Mutations in a nanobody against PTS galactitol transporter subunit IIB, one design at a time

The target is PTS galactitol transporter subunit IIB from the Terrabacteria group, possibly one domain of it, and part of a bacterial system that imports sugar.

Target sequence: MKKVLIICGTGVATSTVVAAKVRDHLAEKGIGATVAQGKVMDLVGGDVDADLIVATTDVPASVTVPVIRALPLLTGMGQDEVLDEISRALS

The binder is a nanobody, and its starting sequence is: EVQLVESGGGLVQTGDSLRLSCAASGSSIRILQSAWFRQAPGKQRELVARVYIDGSTEYADFAKVRFTISRDTAKQTVYLQMSSLRPEDTAVYYCAVSSLRRTYWGQGTQVTVSS

Residue numbers simply count along each chain. Every structure and every binding effect here is computed, not measured, so whether any of these designs really binds is unknown.

The site on the target has three parts. A loop, V59 to P66, offers mostly small or oily side chains and exposed backbone. Next to it a strand, V67 to R69, ends in a positive charge. The far side combines K2, the acidic loop D49 to D51, and the helix end with R88, A89 and L90.

The starting nanobody covers this with all three CDRs. In CDR1, L32 and Q33 sit on P66. In CDR2, the R50 side chain H-bonds to the backbone of A61 and V63, Y52 lies on V67 and R69, and S56 H-bonds to R69. In CDR3, S98 and T103 H-bond to the backbone of T64, while L100 nestles among K2, D51 and L90. Each design below starts from the best design so far.

The first design carries R50K in CDR2 with S98Y and T103I in CDR3. All three old side chains H-bond to the target's loop backbone, and S98 also touches P66. It ranks far worse and is dropped. The model finds no clear placement for the nanobody, so there are no new contacts to read. Probably the loop loses polar partners: isoleucine cannot H-bond through its side chain, and tyrosine is much bulkier than serine.

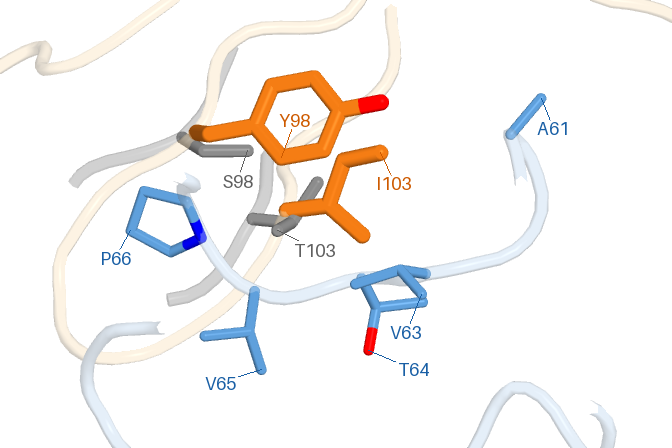
S98Y and T103I in close-up, with the old side chains gray, the new ones orange, and target residues A61, V63, T64, V65 and P66 blue. The close-ups each come from a single predicted structure, whose polar contacts are dashed; the text follows the consensus of the predictions, so the two can differ.

Next come R30A in CDR1 and R50G in CDR2. R30 only grazes the target's R88 and A89, whereas R50 holds the backbone of A61 and V63. The modelled interaction gets much weaker, and the best design so far stays. The binder's position is again unclear. Glycine has no side chain to replace R50's H-bonds, a likely reason, though the pair was not separated.

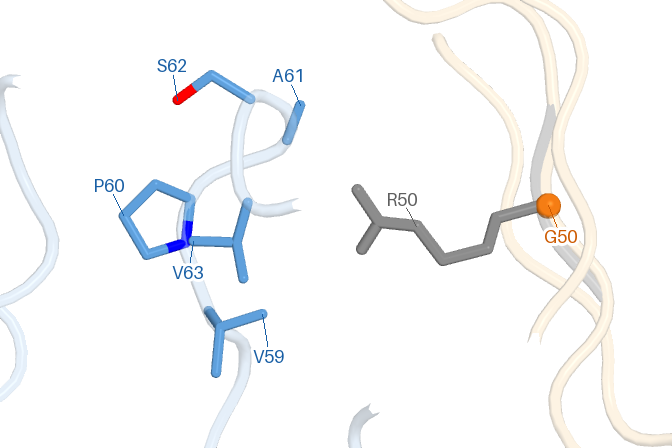
R50G laid onto the earlier design's pose, near target residues V59, P60, A61, S62 and V63.

Another design combines R30I, Y52F and S98P. R30 brushes the helix end, Y52 packs against V67 and R69, and S98 H-bonds to T64's backbone while touching P66. This one also ranks far worse and is not kept, with no settled pose. Proline cannot offer serine's side-chain H-bond, which may contribute; the share of each mutation is unknown.

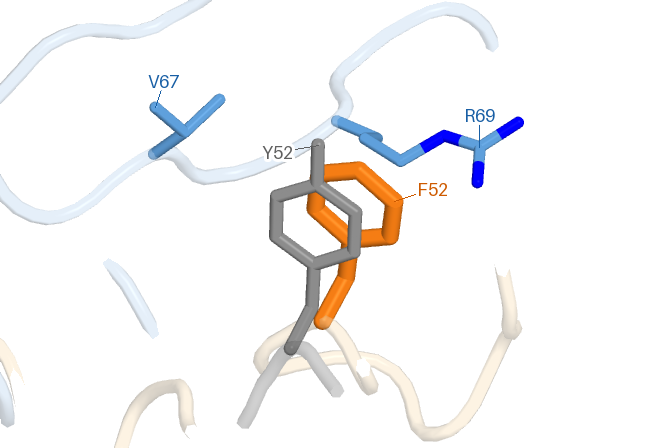
Y52F in close-up, with target residues V67 and R69.

S56G and E58D both fall in CDR2. S56 H-bonds to the target's R69, and E58 lightly meets V59. The design ranks better and becomes the best design so far. G56 now only skims R69 and D58 has no lasting contact, but the binder's D54 forms a salt bridge with R69, R30 packs on R88, and R50 also reaches V59's backbone. W105 loses T64. The opposite charges of D54 and R69 plausibly help, though which mutation allows this is not shown.

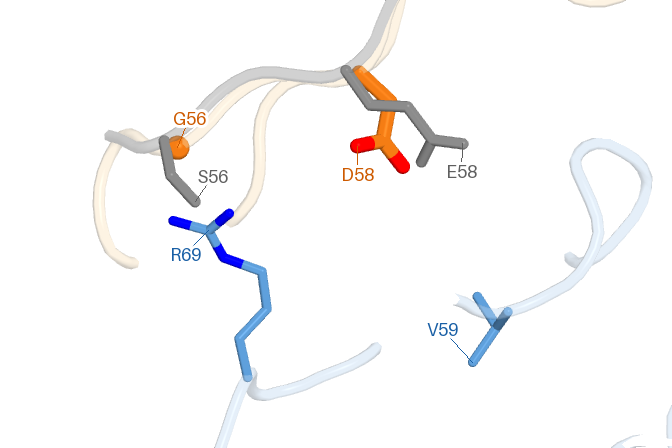
S56G and E58D in close-up, with target residues V59 and R69.

Now Y52R and L100N are tried. Y52 rests on V67 and R69, and L100 fills the spot between K2, D51 and L90. The prediction drops sharply, and both mutations are discarded. No reliable contacts remain. R52 would bring a positive charge towards R69, and N100 would put a polar group where an oily one sat; either could hurt.

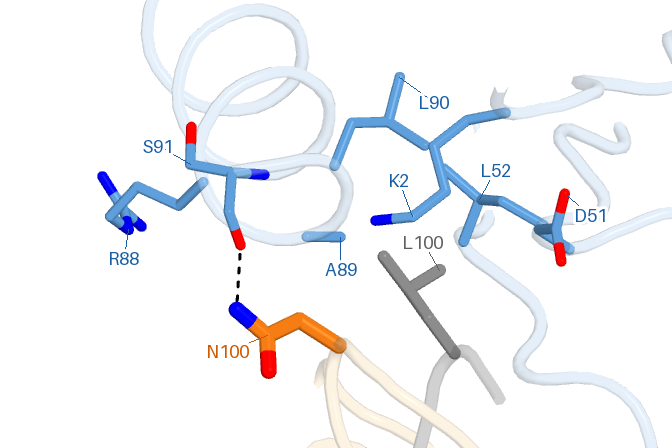
L100N in close-up, with target residues K2, D51, L52, R88, A89, L90 and S91.

D54Q and S98Q form the next pair. D54 makes the salt bridge with R69, and S98 H-bonds to T64's backbone beside P66. The design ranks far worse, leaving the best design so far unchanged. Its pose is unresolved. Glutamine is neutral, so it cannot keep the salt bridge, and it is larger than serine at position 98.

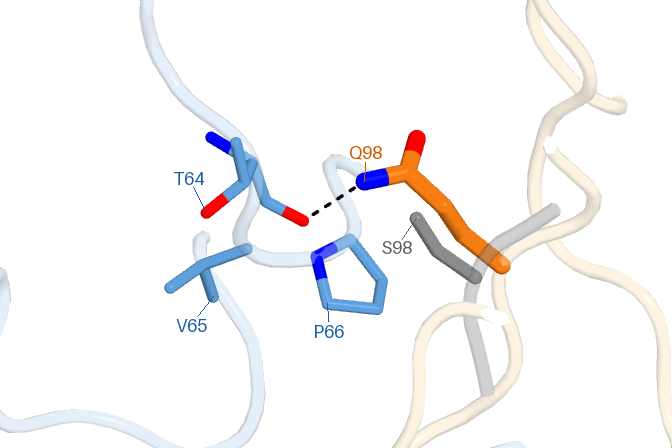
S98Q in close-up, with target residues T64, V65 and P66.

I31K and Q33M in CDR1 are joined by L100F in CDR3. I31 has no lasting contact, Q33 touches P66 and H-bonds to V67's backbone, and L100 packs on K2, D51 and L90. The modelled interaction becomes far weaker, so the set is not carried forward. The nanobody has no dependable placement, and the earlier contacts do not explain which mutation is to blame.

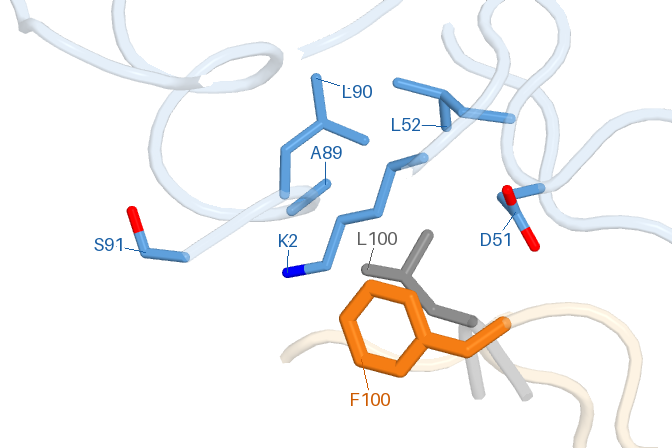
L100F in close-up, with target residues K2, D51, L52, A89, L90 and S91.

The following design has R50M, S98Y and S99F. R50's side chain H-bonds to the backbone of V59, P60, A61 and V63; S98 holds T64's backbone; S99 just meets P66. It ranks far worse and is rejected, its pose lost. Methionine has no charge and cannot donate R50's H-bonds, a probable part of the loss, while two bulky aromatics arrive in CDR3.

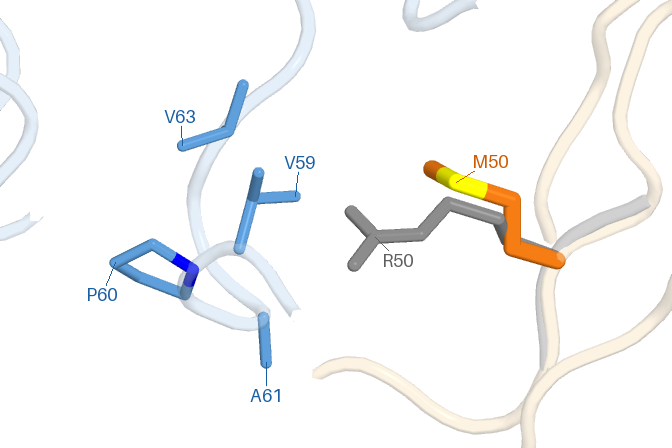
R50M laid onto the earlier design's pose, near target residues V59, P60, A61 and V63.

R30N is paired with T103L. R30 packs on R88 despite their like charges, and T103 H-bonds to T64's backbone. The outcome is a large fall in rank, and the best design so far stands. No firm pose appears. Leucine cannot make T103's H-bond, the simplest suspect; losing R30 also removes a long side chain from the helix end.

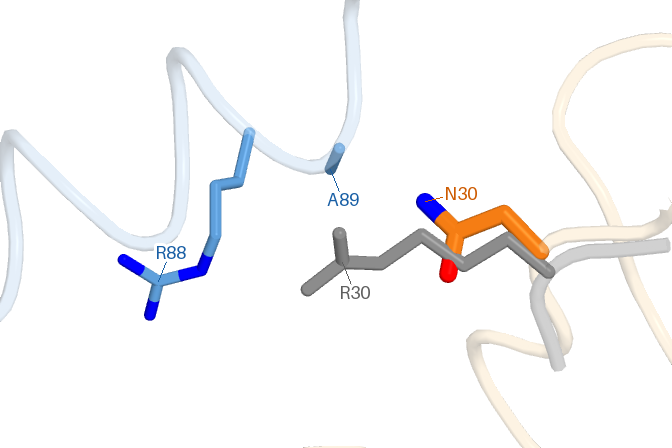
R30N in close-up, with target residues R88 and A89.

L32M, R50L and Y52D are introduced together. L32 packs on P66 and A89, R50 H-bonds to four backbone positions in the V59 to V63 stretch, and Y52 covers V67 and R69. This too is far worse in the prediction and is set aside, without a clear pose. Leucine cannot H-bond through its side chain, so the loss of R50 is a reasonable suspect, but the three are not separated.

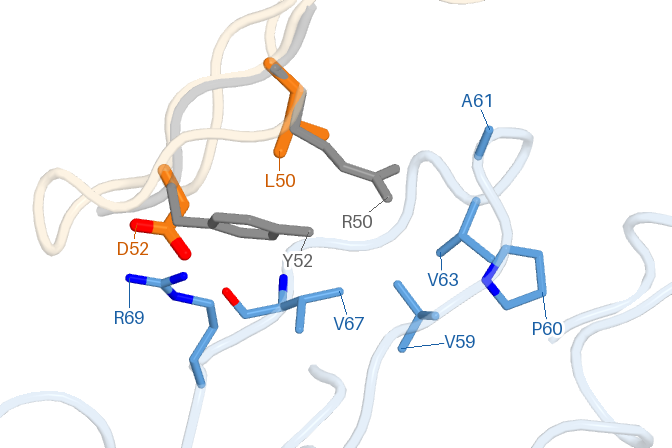
R50L and Y52D laid onto the earlier design's pose, near target residues V59, P60, A61, V63, V67 and R69.

Q33M and L100F appear again, this time with G56S. Q33 touches P66 and V67's backbone, G56 barely reaches R69, and L100 packs on K2, D51 and L90. The design ranks about level, so the best design so far is retained. M33 sits on T64 and V67, S56 H-bonds to R69, and F100 keeps all of L100's neighbours. R101 gains an H-bond to M1's backbone and W105 regains T64, but D54 loses its salt bridge with R69. Gains and losses may roughly cancel.

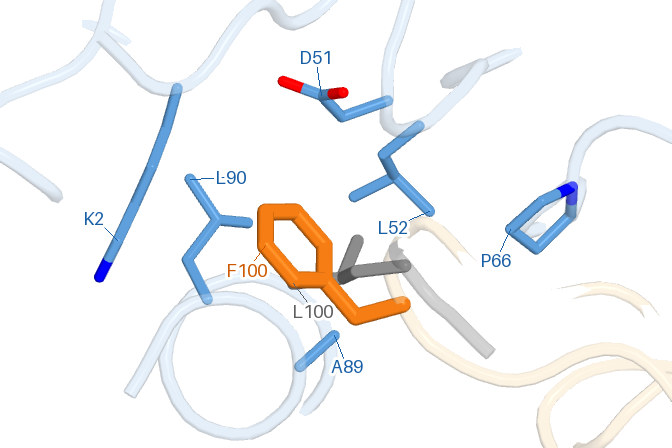
L100F in close-up, with target residues K2, D51, L52, P66, A89 and L90.

R30K, Y52W and L100Y come next. R30 lies on R88, Y52 on V67 and R69, and L100 on K2, D51 and L90. The predicted binding is much weaker, and nothing is carried forward. The pose is not resolved. Lysine keeps the charge and tryptophan the aromatic character, so those properties alone evidently do not rescue this combination; the contacts do not say more.

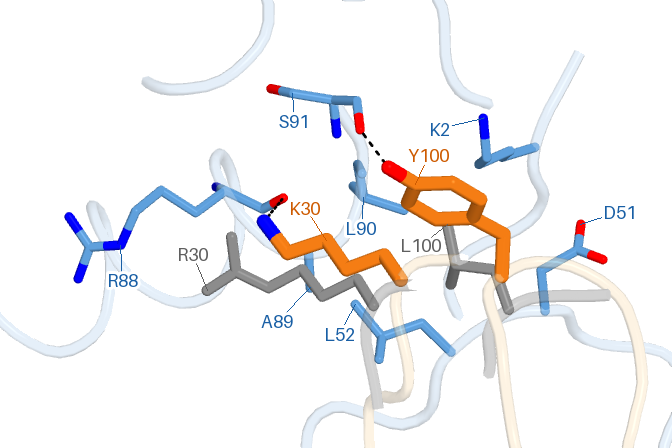
L100Y and R30K in close-up, with target residues K2, D51, L52, R88, A89, L90 and S91.

Three neighbours in CDR3 change at once: S98M, S99N and L100I. S98 H-bonds to T64's backbone and touches P66, S99 grazes P66, and L100 packs on K2, D51 and L90. The design ranks worse, though not disastrously, and is not kept. M98 packs on T64 and P66, N99 still grazes P66, and I100 adds L52. However, Q33 loses P66, R50 loses A61's backbone and T103 loses T64's. Methionine cannot replace serine's H-bond, and its larger size may disturb the surroundings.

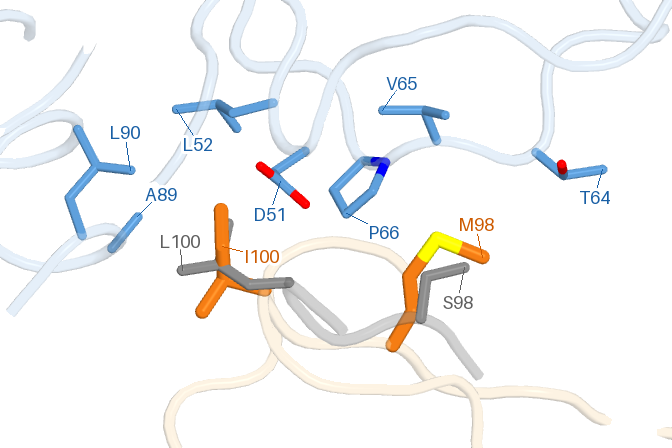
L100I and S98M in close-up, with target residues D51, L52, T64, V65, P66, A89 and L90.

Y52F is revisited alongside S98E. Y52 packs on V67 and R69; S98 H-bonds to T64's backbone and meets P66. The modelled interaction gets far weaker, leaving the best design so far in place. There is no trustworthy pose. Glutamate brings bulk and a negative charge to a spot held by a small neutral serine, a plausible problem, though Y52F may share the blame.

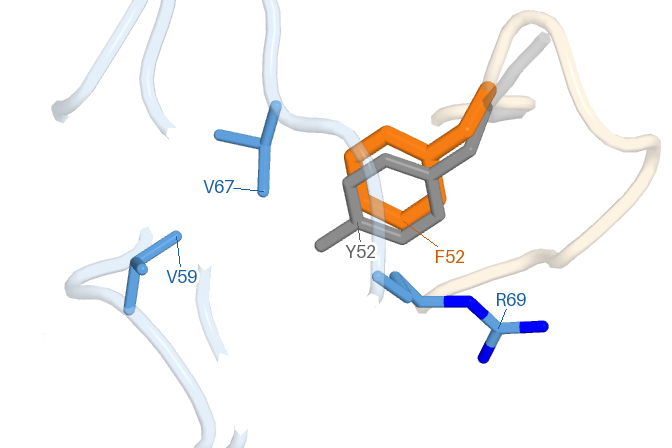
Y52F laid onto the earlier design's pose, near target residues V59, V67 and R69.

G56S, S99R and L100F are combined. G56 barely reaches R69, S99 skims P66, and L100 packs on K2, D51 and L90. The design ranks better and becomes the best design so far. S56 H-bonds to R69, F100 keeps its neighbours and adds A89, and R99 has no lasting contact. Elsewhere R101 forms a salt bridge with D49, I53 packs on I68, and R30 trades packing on R88 for an H-bond to its backbone; L32 loses A89 and R50 loses V59. Opposite charges at R101 and D49 may contribute, but the three mutations share the credit.

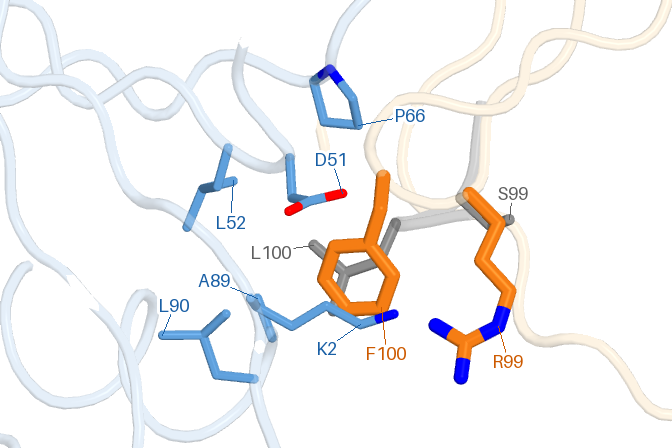
L100F and S99R in close-up, with target residues K2, D51, L52, P66, A89 and L90.

S28D, I31K and Q33M all alter CDR1. S28 and I31 have no lasting contacts, while Q33 packs on P66 and H-bonds to the backbone of V65 and V67. The predicted interaction gets stronger, and this is now the best design so far. D28 still touches nothing, K31 packs on R88, and M33 covers T64, P66 and V67. R50 gains the backbone of V59 and P60, and I53 gains P66, while L32 loses P66, F37 loses T64 and R30 loses R88's backbone. Oily M33 suits this oily patch, a likely but unisolated benefit.

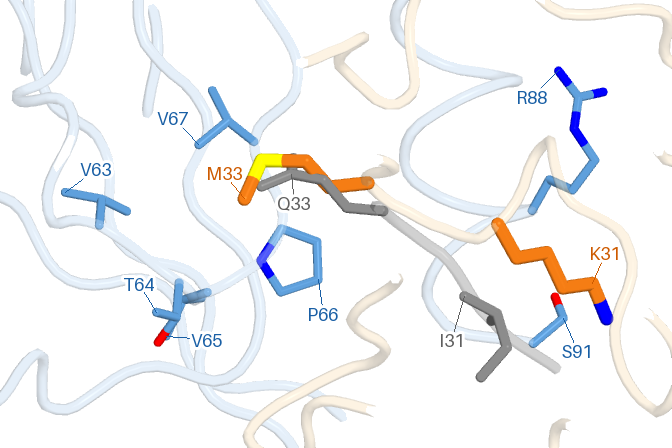
Q33M and I31K in close-up, with target residues V63, T64, V65, P66, V67, R88 and S91.

M33N, F100Y and R101N are tested. M33 covers T64, P66 and V67; F100 packs on K2, D51 and L90; R101 makes salt bridges with D49 and D51 and H-bonds to A50's backbone. The design ranks far worse and is discarded, its placement uncertain. Neutral asparagine cannot keep R101's salt bridges, a likely contributor, and N33 is more polar than the patch it faces.

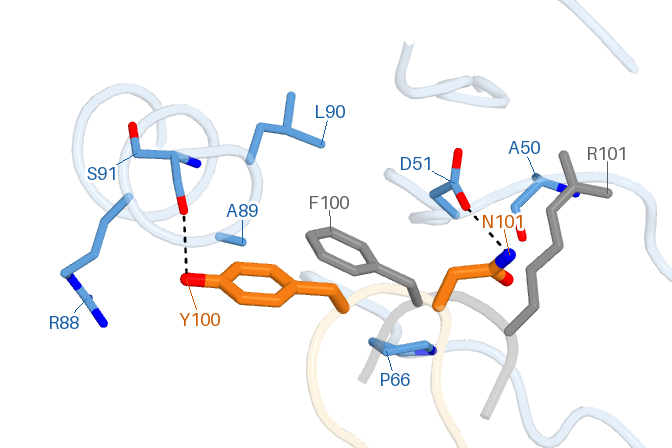
F100Y and R101N in close-up, with target residues A50, D51, P66, R88, A89, L90 and S91.

R50Y, R99G and R101K replace three arginines. R50 H-bonds to the backbone of V59, P60, A61 and V63, R99 to that of A89 and S91, and R101 pairs with D49 and D51. The prediction falls steeply, and the best design so far remains. No steady pose is found. Tyrosine lacks R50's positive charge and glycine has no side chain to replace R99's H-bonds. K101 keeps its charge, so charge alone does not save the set.

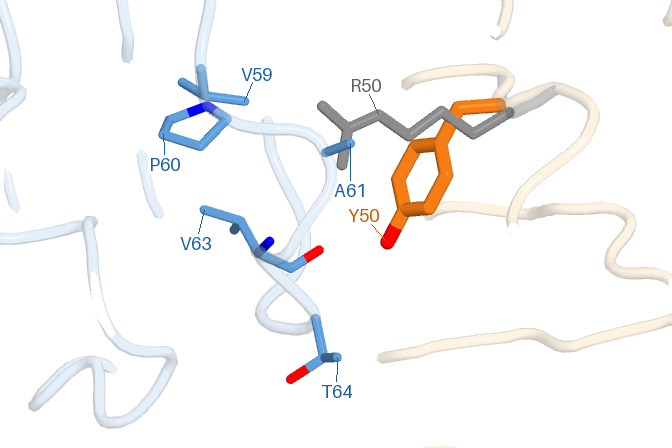
R50Y laid onto the earlier design's pose, near target residues V59, P60, A61, V63 and T64.

The best design overall is the one that added S28D, I31K and Q33M, and it ranks far better than the start. Against the starting nanobody it also carries E58D, S99R and L100F, while position 56 is serine again. Its sequence is: EVQLVESGGGLVQTGDSLRLSCAASGSDIRKLMSAWFRQAPGKQRELVARVYIDGSTDYADFAKVRFTISRDTAKQTVYLQMSSLRPEDTAVYYCAVSRFRRTYWGQGTQVTVSS

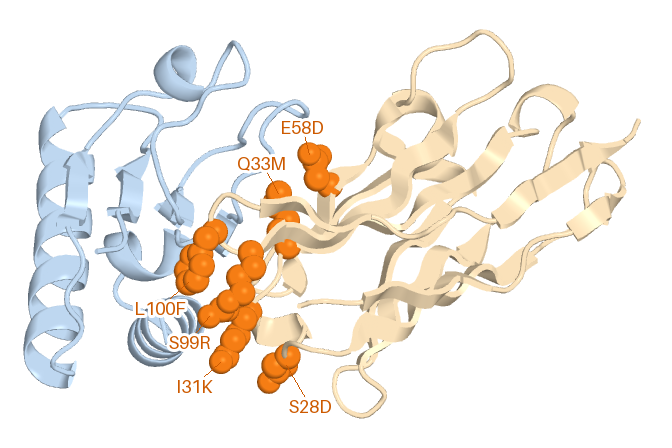
The whole final complex, with the target pale blue, the binder pale orange, and side chains that differ from the start as orange spheres.

What does this target want from a binder? The predictions favor a long, H-bonding arginine at position 50 to hold the backbone from V59 to V63; lysine, glycine, methionine, leucine and tyrosine all appear in failed designs, always with partners. They favor a small serine at 98 facing T64 and P66, as every larger replacement tried sits in a design that ranks worse, and a threonine at 103, where isoleucine and leucine appear only in failures.

Position 52 seems to want its tyrosine against V67 and R69, though even phenylalanine fails only in company. D54, negative beside R69, looks worth keeping. Position 100 wants an oily side chain: phenylalanine is in the best design, but it also appears in a failure, and asparagine and tyrosine fare badly in combinations. Methionine at 33 suits the T64 to V67 patch, again with mixed results depending on its partners.

Arginine at 101 faces the acidic D49 and D51, and arginine at 99 reaches the backbone of A89 and S91. Near R88, R30 and K31 are tolerated despite like charges, though the contacts do not show why. What to avoid is bulk at 98, loss of H-bonding at 50 or 103, and a neutral side chain at 101. Since nearly every lesson comes from mutations made together, changing one position at a time would be the cleanest next test.